# Tuning an antibody Fv against MPT70

The target was the bacterial immunogenic protein MPT70.

Target sequence: MDNTLRGTGPFTLFAPIDKAFERLPQETKDTLWANKSKLKQVLSYHVVKGKLTADDLKDGQQIQTLEGHKFTVRRDGGTIYIDKAVLKVSNIPCSNGELHVLEDVIMPPLAK

Starting Fv, numbered sequentially along each chain: VH: EVQLVESGGGLVQPGGSLRLSCAASGFTFSDYRMHWVRQAPGKGLEWVGLIYLKDGTAIYDPKFQDRATISADNSKNTAYLQMNSLRAEDTAVYYCARTSAWSLKYWGQGTLVTVSS VL: DIQMTQSPSSLSASVGDRVTITCRASRDIRGFLNWYQQKPGKAPKVLIYYADRLQEGVPSRFSGSGSGTDYTLTISSLQPEDFATYYCLQSINNPWTFGQGTKVEIK

Modelled complex:
Amino acid sequence: MDNTLRGTGPFTLFAPIDKAFERLPQETKDTLWANKSKLKQVLSYHVVKGKLTADDLKDGQQIQTLEGHKFTVRRDGGTIYIDKAVLKVSNIPCSNGELHVLEDVIMPPLAK
Amino acid sequence: EVQLVESGGGLVQPGGSLRLSCAASGFTFSDYRMHWVRQAPGKGLEWVGLIYLKDGTAIYDPKFQDRATISADNSKNTAYLQMNSLRAEDTAVYYCARTSAWSLKYWGQGTLVTVSS
Amino acid sequence: DIQMTQSPSSLSASVGDRVTITCRASRDIRGFLNWYQQKPGKAPKVLIYYADRLQEGVPSRFSGSGSGTDYTLTISSLQPEDFATYYCLQSINNPWTFGQGTKVEIK
Repeated sequence: MDNTLRGTGPFTLFAPIDKAFERLPQETKDTLWANKSKLKQVLSYHVVKGKLTADDLKDGQQIQTLEGHKFTVRRDGGTIYIDKAVLKVSNIPCSNGELHVLEDVIMPPLAK
Repeated sequence: EVQLVESGGGLVQPGGSLRLSCAASGFTFSDYRMHWVRQAPGKGLEWVGLIYLKDGTAIYDPKFQDRATISADNSKNTAYLQMNSLRAEDTAVYYCARTSAWSLKYWGQGTLVTVSS
Repeated sequence: DIQMTQSPSSLSASVGDRVTITCRASRDIRGFLNWYQQKPGKAPKVLIYYADRLQEGVPSRFSGSGSGTDYTLTISSLQPEDFATYYCLQSINNPWTFGQGTKVEIK
């Protein structure tokens, strides 16, 4: 993951807060920690190629992730949602892109 | 305290027009979307359309596109549904509803439109 | 348009019964599914949003599950106040579309 982010920029990372991981069902947490492939899939769902600021996140937009599936953007009441997660802090610049903080973990669709 | 109150329903002749109002309070009006949903007597819920209150953009179910206009006056915290060329099948209770977390969380009590000769 | 098909259209049940209502989408709706309860003469009330999130103030006997195209509302122990009509709603694509409804009646 680290080398991919360094080698092909820019990227936008939607990073969940630590408490978001704690709120996951115990079975889900156990599965992710035991399965590196599944964990990598979930982490890749939080990464988008390109630099996306909060203003670039348009209501109703579906954006392709590095995982392969798209997530859906919603703007409502001055709040930005990525799937079901609230965007808590936005527009944190990074050397190779943009960082946003999510209130929750977002999960790729099951069963491809 | 989010509140939505529909008004403007009543008896209308076929071919007529009616403008329904949805007066809103308890939230920053322009930050949300407002939806219109209707329900014919004894029937299910039917989505009519929505308006983005920030910029006035309206989106409709195609079956209403040529007869309905959704608008708003942000200075009055009020959304409107204008229906033209009314027919008997347009008889329904009309609701306005506001979104929260990808759902229609807040609903008005509805206003009845009856279309009869 | 995404078609939403609810099953069953109606059911009869007794207080204390476990009730299950299903909703099937014609395309993957990625969990953007909501459940509503409606009593006669009243506006719909949201029970579940985003497939499995319980709306504040809704009793915990209500739960939602599902993914992809198949979704379920469960009432674990039916109460007298739960006799109503229930609707699902997809909110991923315009036009938003409701299921046809499921009437839950007292046996």

All structures and binding effects here are computed estimates that only experiments could confirm.

## CDR-H1 and the target's D76 and G77

Round 1 tried VH Y32→N, removing a ring that lay against the target's D76 and G77 (throughout, only binder residues carry a VH or VL label). The swap was predicted to weaken binding, and the variant could not be placed reliably. Glycine leaves its backbone exposed, and a small amide probably covered it less well than a flat ring.

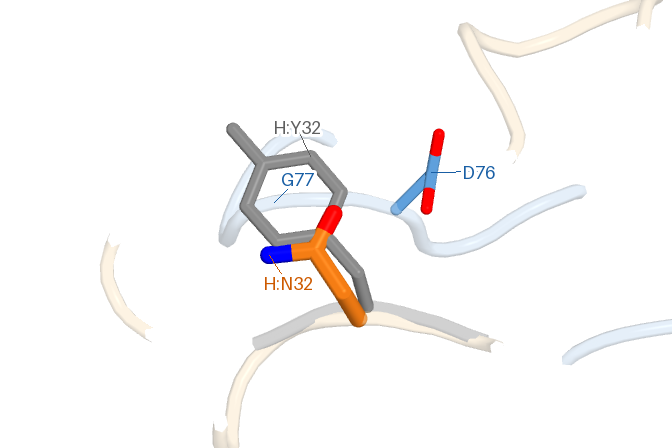
VH Y32→N laid onto the parent's pose near D76 and G77, with the old side chain gray, the new one orange and the target's residues blue. Dashes in these pictures mark polar contacts in a single prediction; some don't hold up in repeat predictions, and the text doesn't count them.

Round 2 combined VH D31→L + VL R30→L + VL N93→T. VH D31 had rested on G77 with a backbone-to-backbone hydrogen bond, VL R30 had bonded to the backbone of K70, and VL N93 had grazed Q62. The variant was a worse predicted binder than the parent sequence. Its pose was uncertain and no swap could be singled out, although leucine cannot replace arginine's side-chain hydrogen bonds.

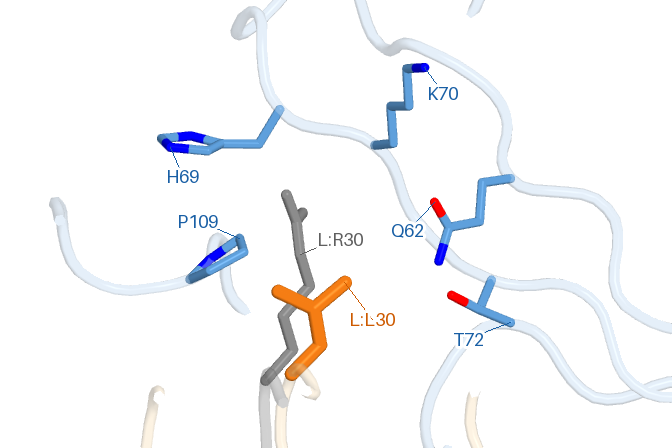
VL R30→L with target Q62, H69, K70, T72 and P109.

Round 3 made VH D31→S + VH R33→Y + VL S91→D. VH D31 sat on G77, and VL S91 brushed R74. VH R33 formed salt bridges with D59 and D76 and bonded to the R75 backbone, while lying near the like-charged R74. With these swaps, the modelled target was engaged less well, and no dependable pose emerged. Losing the salt bridges may have contributed, but the effects were inseparable.

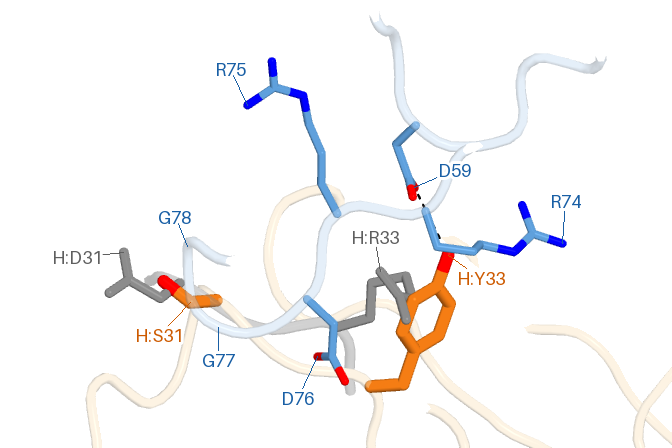
VH R33→Y + VH D31→S with target D59 and R74 through G78.

Round 4 changed the ring over D76 and G77 by VH Y32→S. What followed was a predicted impairment, again without a trustworthy pose. Two small polar replacements now suggested that this spot needed a broad packing surface.

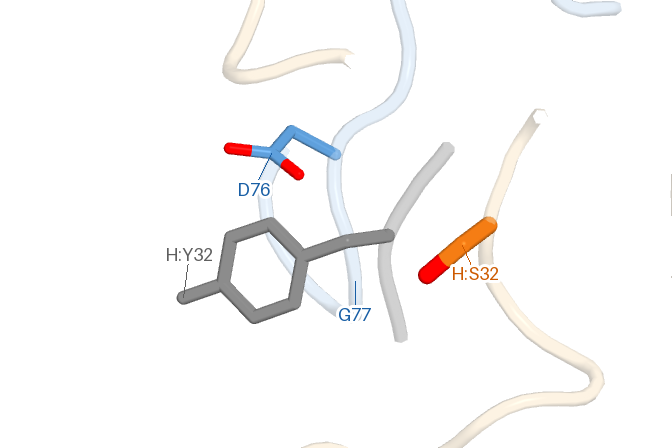
VH Y32→S with target D76 and G77.

## CDR-H3 and the aromatic contacts

Round 5 tested VH A101→P, where alanine had only skimmed D76 and Y81. Predicted binding went up, and this variant became the parent sequence. Proline packed against both residues, although a salt bridge from VL R53 to D104 disappeared. Its ring probably filled space beside Y81 and may also have stiffened the loop.

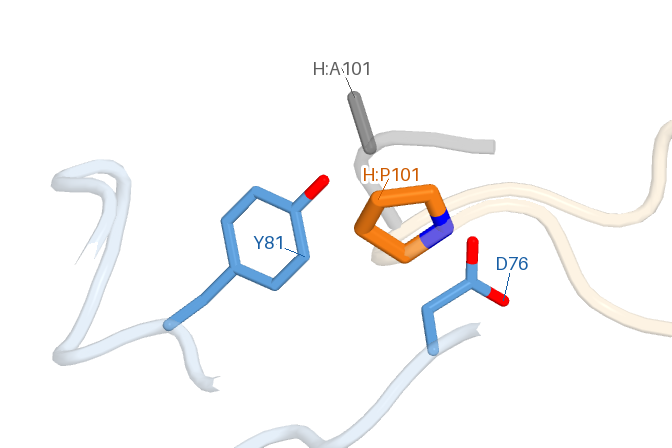
VH A101→P with target D76 and Y81.

Round 6 paired VH W102→L + VL S91→T. The tryptophan had covered T72, R74 and D83 and hydrogen-bonded to the D83 backbone, while VL S91 now had a backbone-mediated hydrogen bond with R74. The pair was predicted to weaken binding sharply, and the pose became unreliable. Leucine lacks the indole's breadth and its hydrogen-bond donor, but threonine's extra methyl could also have been responsible.

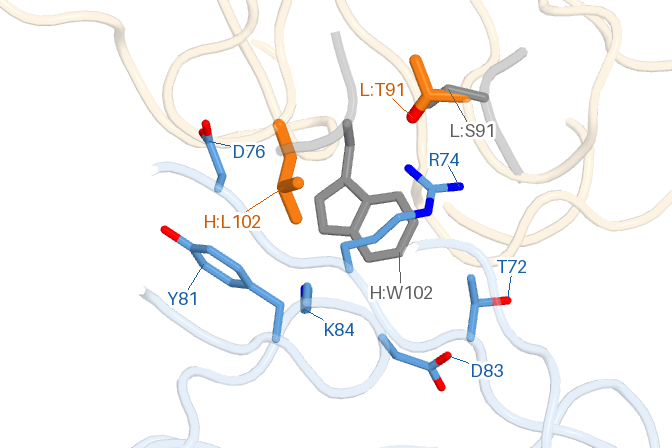
VH W102→L + VL S91→T with target T72, R74, D76, Y81, D83 and K84.

Round 7 altered three aromatics through VH Y32→W + VL F32→Y + VL Y50→S. They had lain, respectively, against D76 and G77, against D83 and K84, and against K84. The variant was a far worse predicted binder than the parent sequence and had no credible placement. Crowding by the larger rings or lost cover over K84 could each explain that.

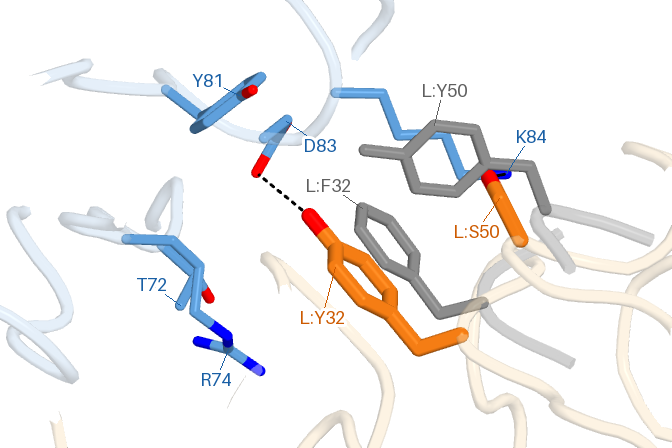
VL F32→Y + VL Y50→S with target T72, R74, Y81, D83 and K84.

## The rim near P109 and the VH contacts from D59 to G77

Round 8 introduced VL D28→F, at a residue that just reached P109. In the prediction, the target was engaged about as well as before, so the parent sequence stayed. Phenylalanine did pack on P109 and K112, but contact at the target's presumably mobile end seemed to count for little.

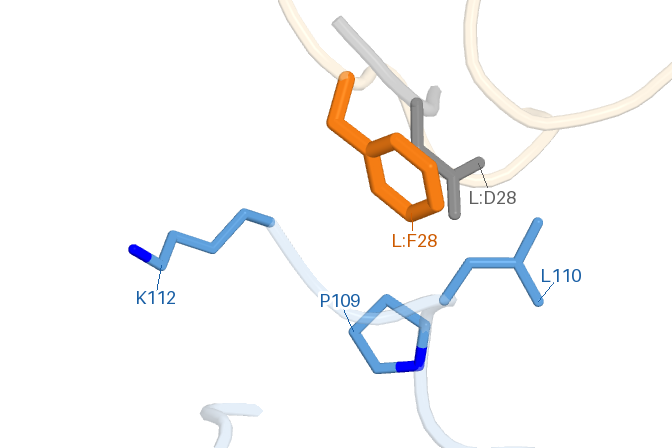
VL D28→F with target P109, L110 and K112.

Round 9 brought VH D55→S + VL D28→E + VL I92→V. VH D55 had no lasting contact, VL D28 grazed P109, and VL I92 brushed Q62, T72 and R74. The swaps had essentially no net computed effect and were not kept. Serine and glutamate held no steady contact and valine only skimmed T72, as might be expected of peripheral positions.

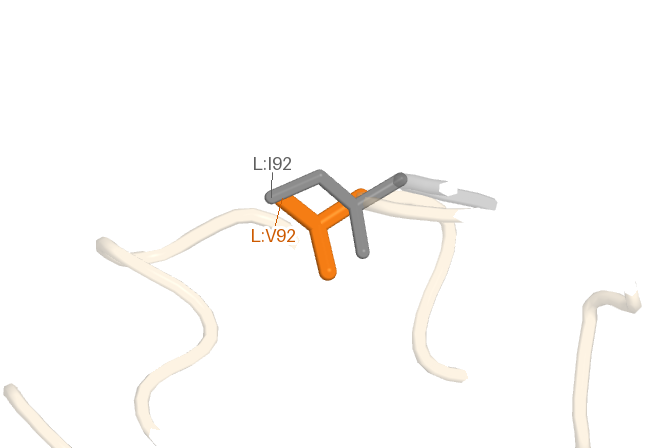
VL I92→V, with no target residue close enough to draw.

Round 10 took the hydroxyl off the ring over D76 and G77 with VH Y32→F. Predicted binding was roughly flat, and tyrosine was retained. Phenylalanine packed on the same residues; elsewhere, VL R30 gained a hydrogen bond to the M107 backbone and VL S91 lost its bond with R74. Set beside asparagine and serine, this suggested that the ring mattered and the hydroxyl was dispensable.

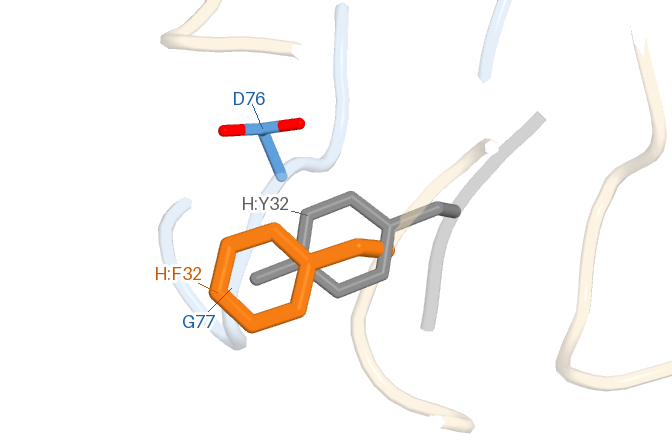
VH Y32→F with target D76 and G77.

Round 11 joined VH Y32→N + VH T99→L, replacing that same ring and a threonine lightly touching D76. The pair was predicted to weaken binding greatly, leaving no convincing pose. The drop exceeded that for asparagine alone in round 1, so leucine may have suited the charged D76 poorly, although the parent sequence had changed in between.

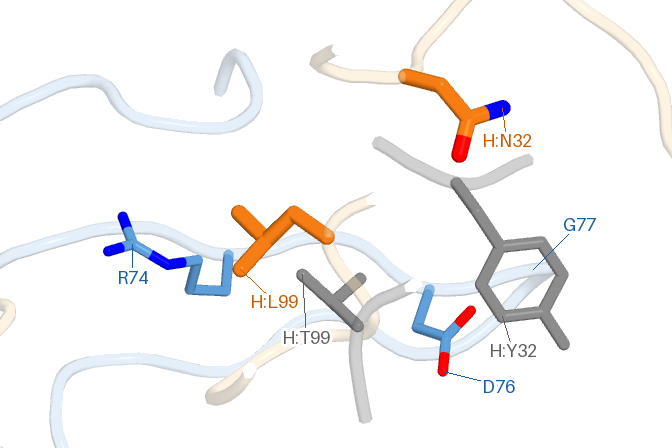
VH Y32→N + VH T99→L with target R74, D76 and G77.

Round 12 tried VH Y52→T, where tyrosine leaned on D59. The variant was about as good a predicted binder as the parent sequence, which was kept. Threonine made no persistent contact, and the bond between VL S91 and R74 was again lost. Neither interaction appeared to carry much weight.

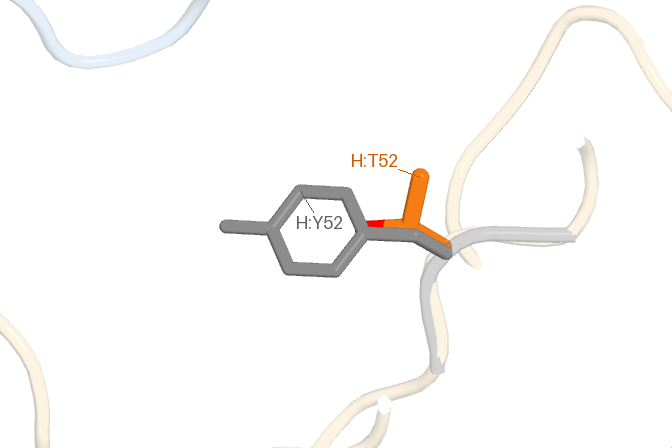
VH Y52→T, with the old binder laid onto the new pose and no target residue near enough to draw.

## Around the target's R74 and D83

Round 13 combined VH R33→Q + VL R30→I + VL I92→Y. VH R33 had packed on D59 and R74, forming a salt bridge with the former while sharing the latter's charge. VL R30 by now bonded to Y45, paired with D83 and rested on P109, and VL I92 grazed Q62, T72 and R74. With these swaps, the modelled target was engaged better, and the variant became the parent sequence.

Glutamine hydrogen-bonded to D59, isoleucine kept only the P109 contact, and tyrosine brushed its predecessor's neighbours plus P109. VL D28 also settled against P109. Relief of repulsion with R74 was a plausible reason, though no swap was isolated.

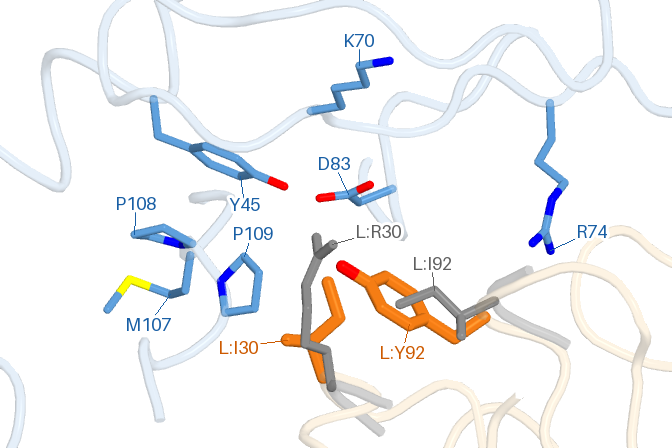
VL R30→I + VL I92→Y with target Y45, K70, R74, D83 and M107 through P109.

Round 14 changed the binder by VH P101→V + VL S91→T. Each old residue had a backbone-mediated hydrogen bond with R74, and the proline also packed on D76 and Y81. A severe predicted impairment followed, with no well-defined pose. Valine may have reshaped the loop, but the threonine, shared with round 6, was equally suspect.

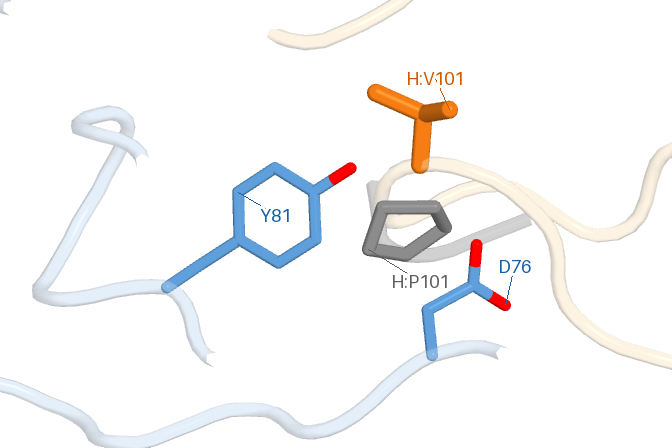
VH P101→V with target D76 and Y81.

Round 15 made VH D31→N + VH P101→G, at the residues lying on G77 and on D76 and Y81. Predicted binding went down. Asparagine kept the backbone bond to G77, and glycine formed backbone-mediated bonds with R74 and D76, but both lost their packing, and a hydrogen bond from VL N93 to Q62 vanished. This fitted a role for proline's bulk and rigidity, without clearing asparagine.

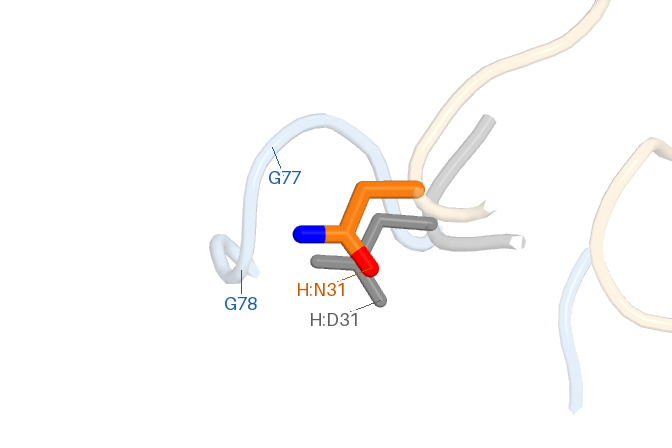
VH D31→N with target G77 and G78.

Round 16 tested VH Y32→S + VH Y52→F, whose tyrosines had covered D76 and G77, and D59 and G60, respectively. The pair was predicted to weaken binding markedly, and the variant could not be positioned with confidence. Serine was the likelier cause, having hurt alone while VH Y52 had tolerated threonine, though the contacts did not explain the larger drop.

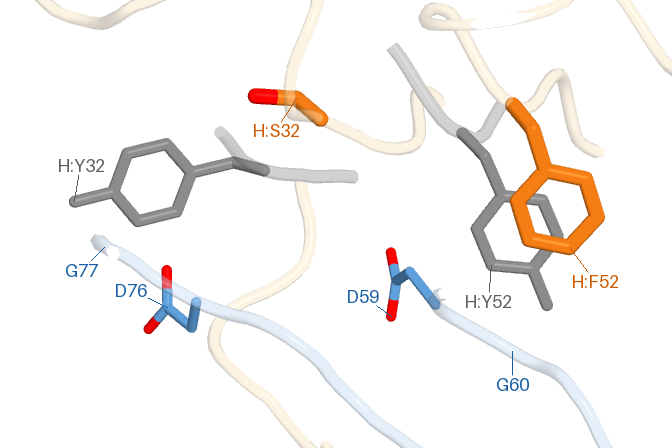
VH Y52→F + VH Y32→S with target D59, G60, D76 and G77.

Round 17 made VL I30→R + VL Y92→V, where isoleucine rested on P109 and tyrosine skimmed Q62, T72, R74 and P109. The variant was a better predicted binder than the parent sequence and replaced it. Arginine regained the D83 salt bridge, made a backbone-mediated bond with K84 and still packed on P109. Valine held no steady contact, and the contacts of VL D28 with P109 and VL N93 with Q62 were lost. The restored charge pair probably helped, although the two swaps were not separated.

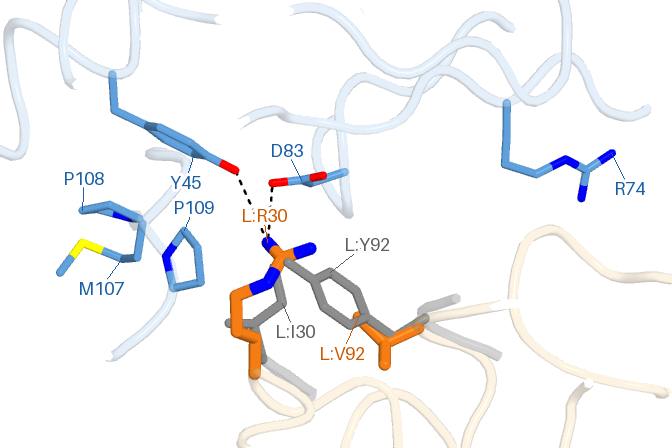
VL I30→R + VL Y92→V with target Y45, R74, D83 and M107 through P109.

## The whole interface

The round 17 variant was the best overall, with a confidently modelled interface and far better predicted binding than the start. It retained VH A101→P + VH R33→Q + VL I92→V.

Final Fv: VH: EVQLVESGGGLVQPGGSLRLSCAASGFTFSDYQMHWVRQAPGKGLEWVGLIYLKDGTAIYDPKFQDRATISADNSKNTAYLQMNSLRAEDTAVYYCARTSPWSLKYWGQGTLVTVSS VL: DIQMTQSPSSLSASVGDRVTITCRASRDIRGFLNWYQQKPGKAPKVLIYYADRLQEGVPSRFSGSGSGTDYTLTISSLQPEDFATYYCLQSVNNPWTFGQGTKVEIK

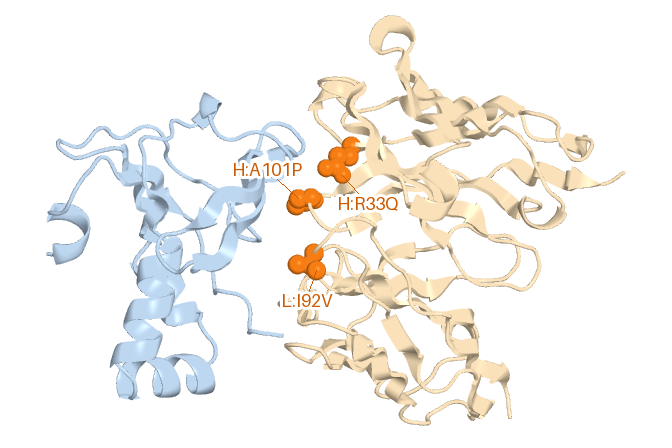
The final complex, with the target pale blue, the binder pale orange and the side chains that differ from the start as orange spheres.

For MPT70, the predictions favored proline at VH 101 against D76 and Y81, the only gain traced to a single swap, and tyrosine or phenylalanine at VH 32 over D76 and G77. On evidence from combined swaps, they also favored neutral glutamine at VH 33, which ended up packed on R74, and arginine at VL 30 to pair with D83.

The best model further rested on VH W102 across T72, R74 and D83, VL F32 and VL Y50 against K84, VH D31 on G77, and VH T99 hydrogen-bonded to D76. These and VL S91 were only changed in groups, always with a predicted loss, so they are best kept. VL 28, VL 92, VH 52 and VH 55 looked more permissive. The predictions argued most clearly against small polar side chains at VH 32, and more tentatively against valine or glycine at VH 101 and a positive charge facing R74 from VH 33.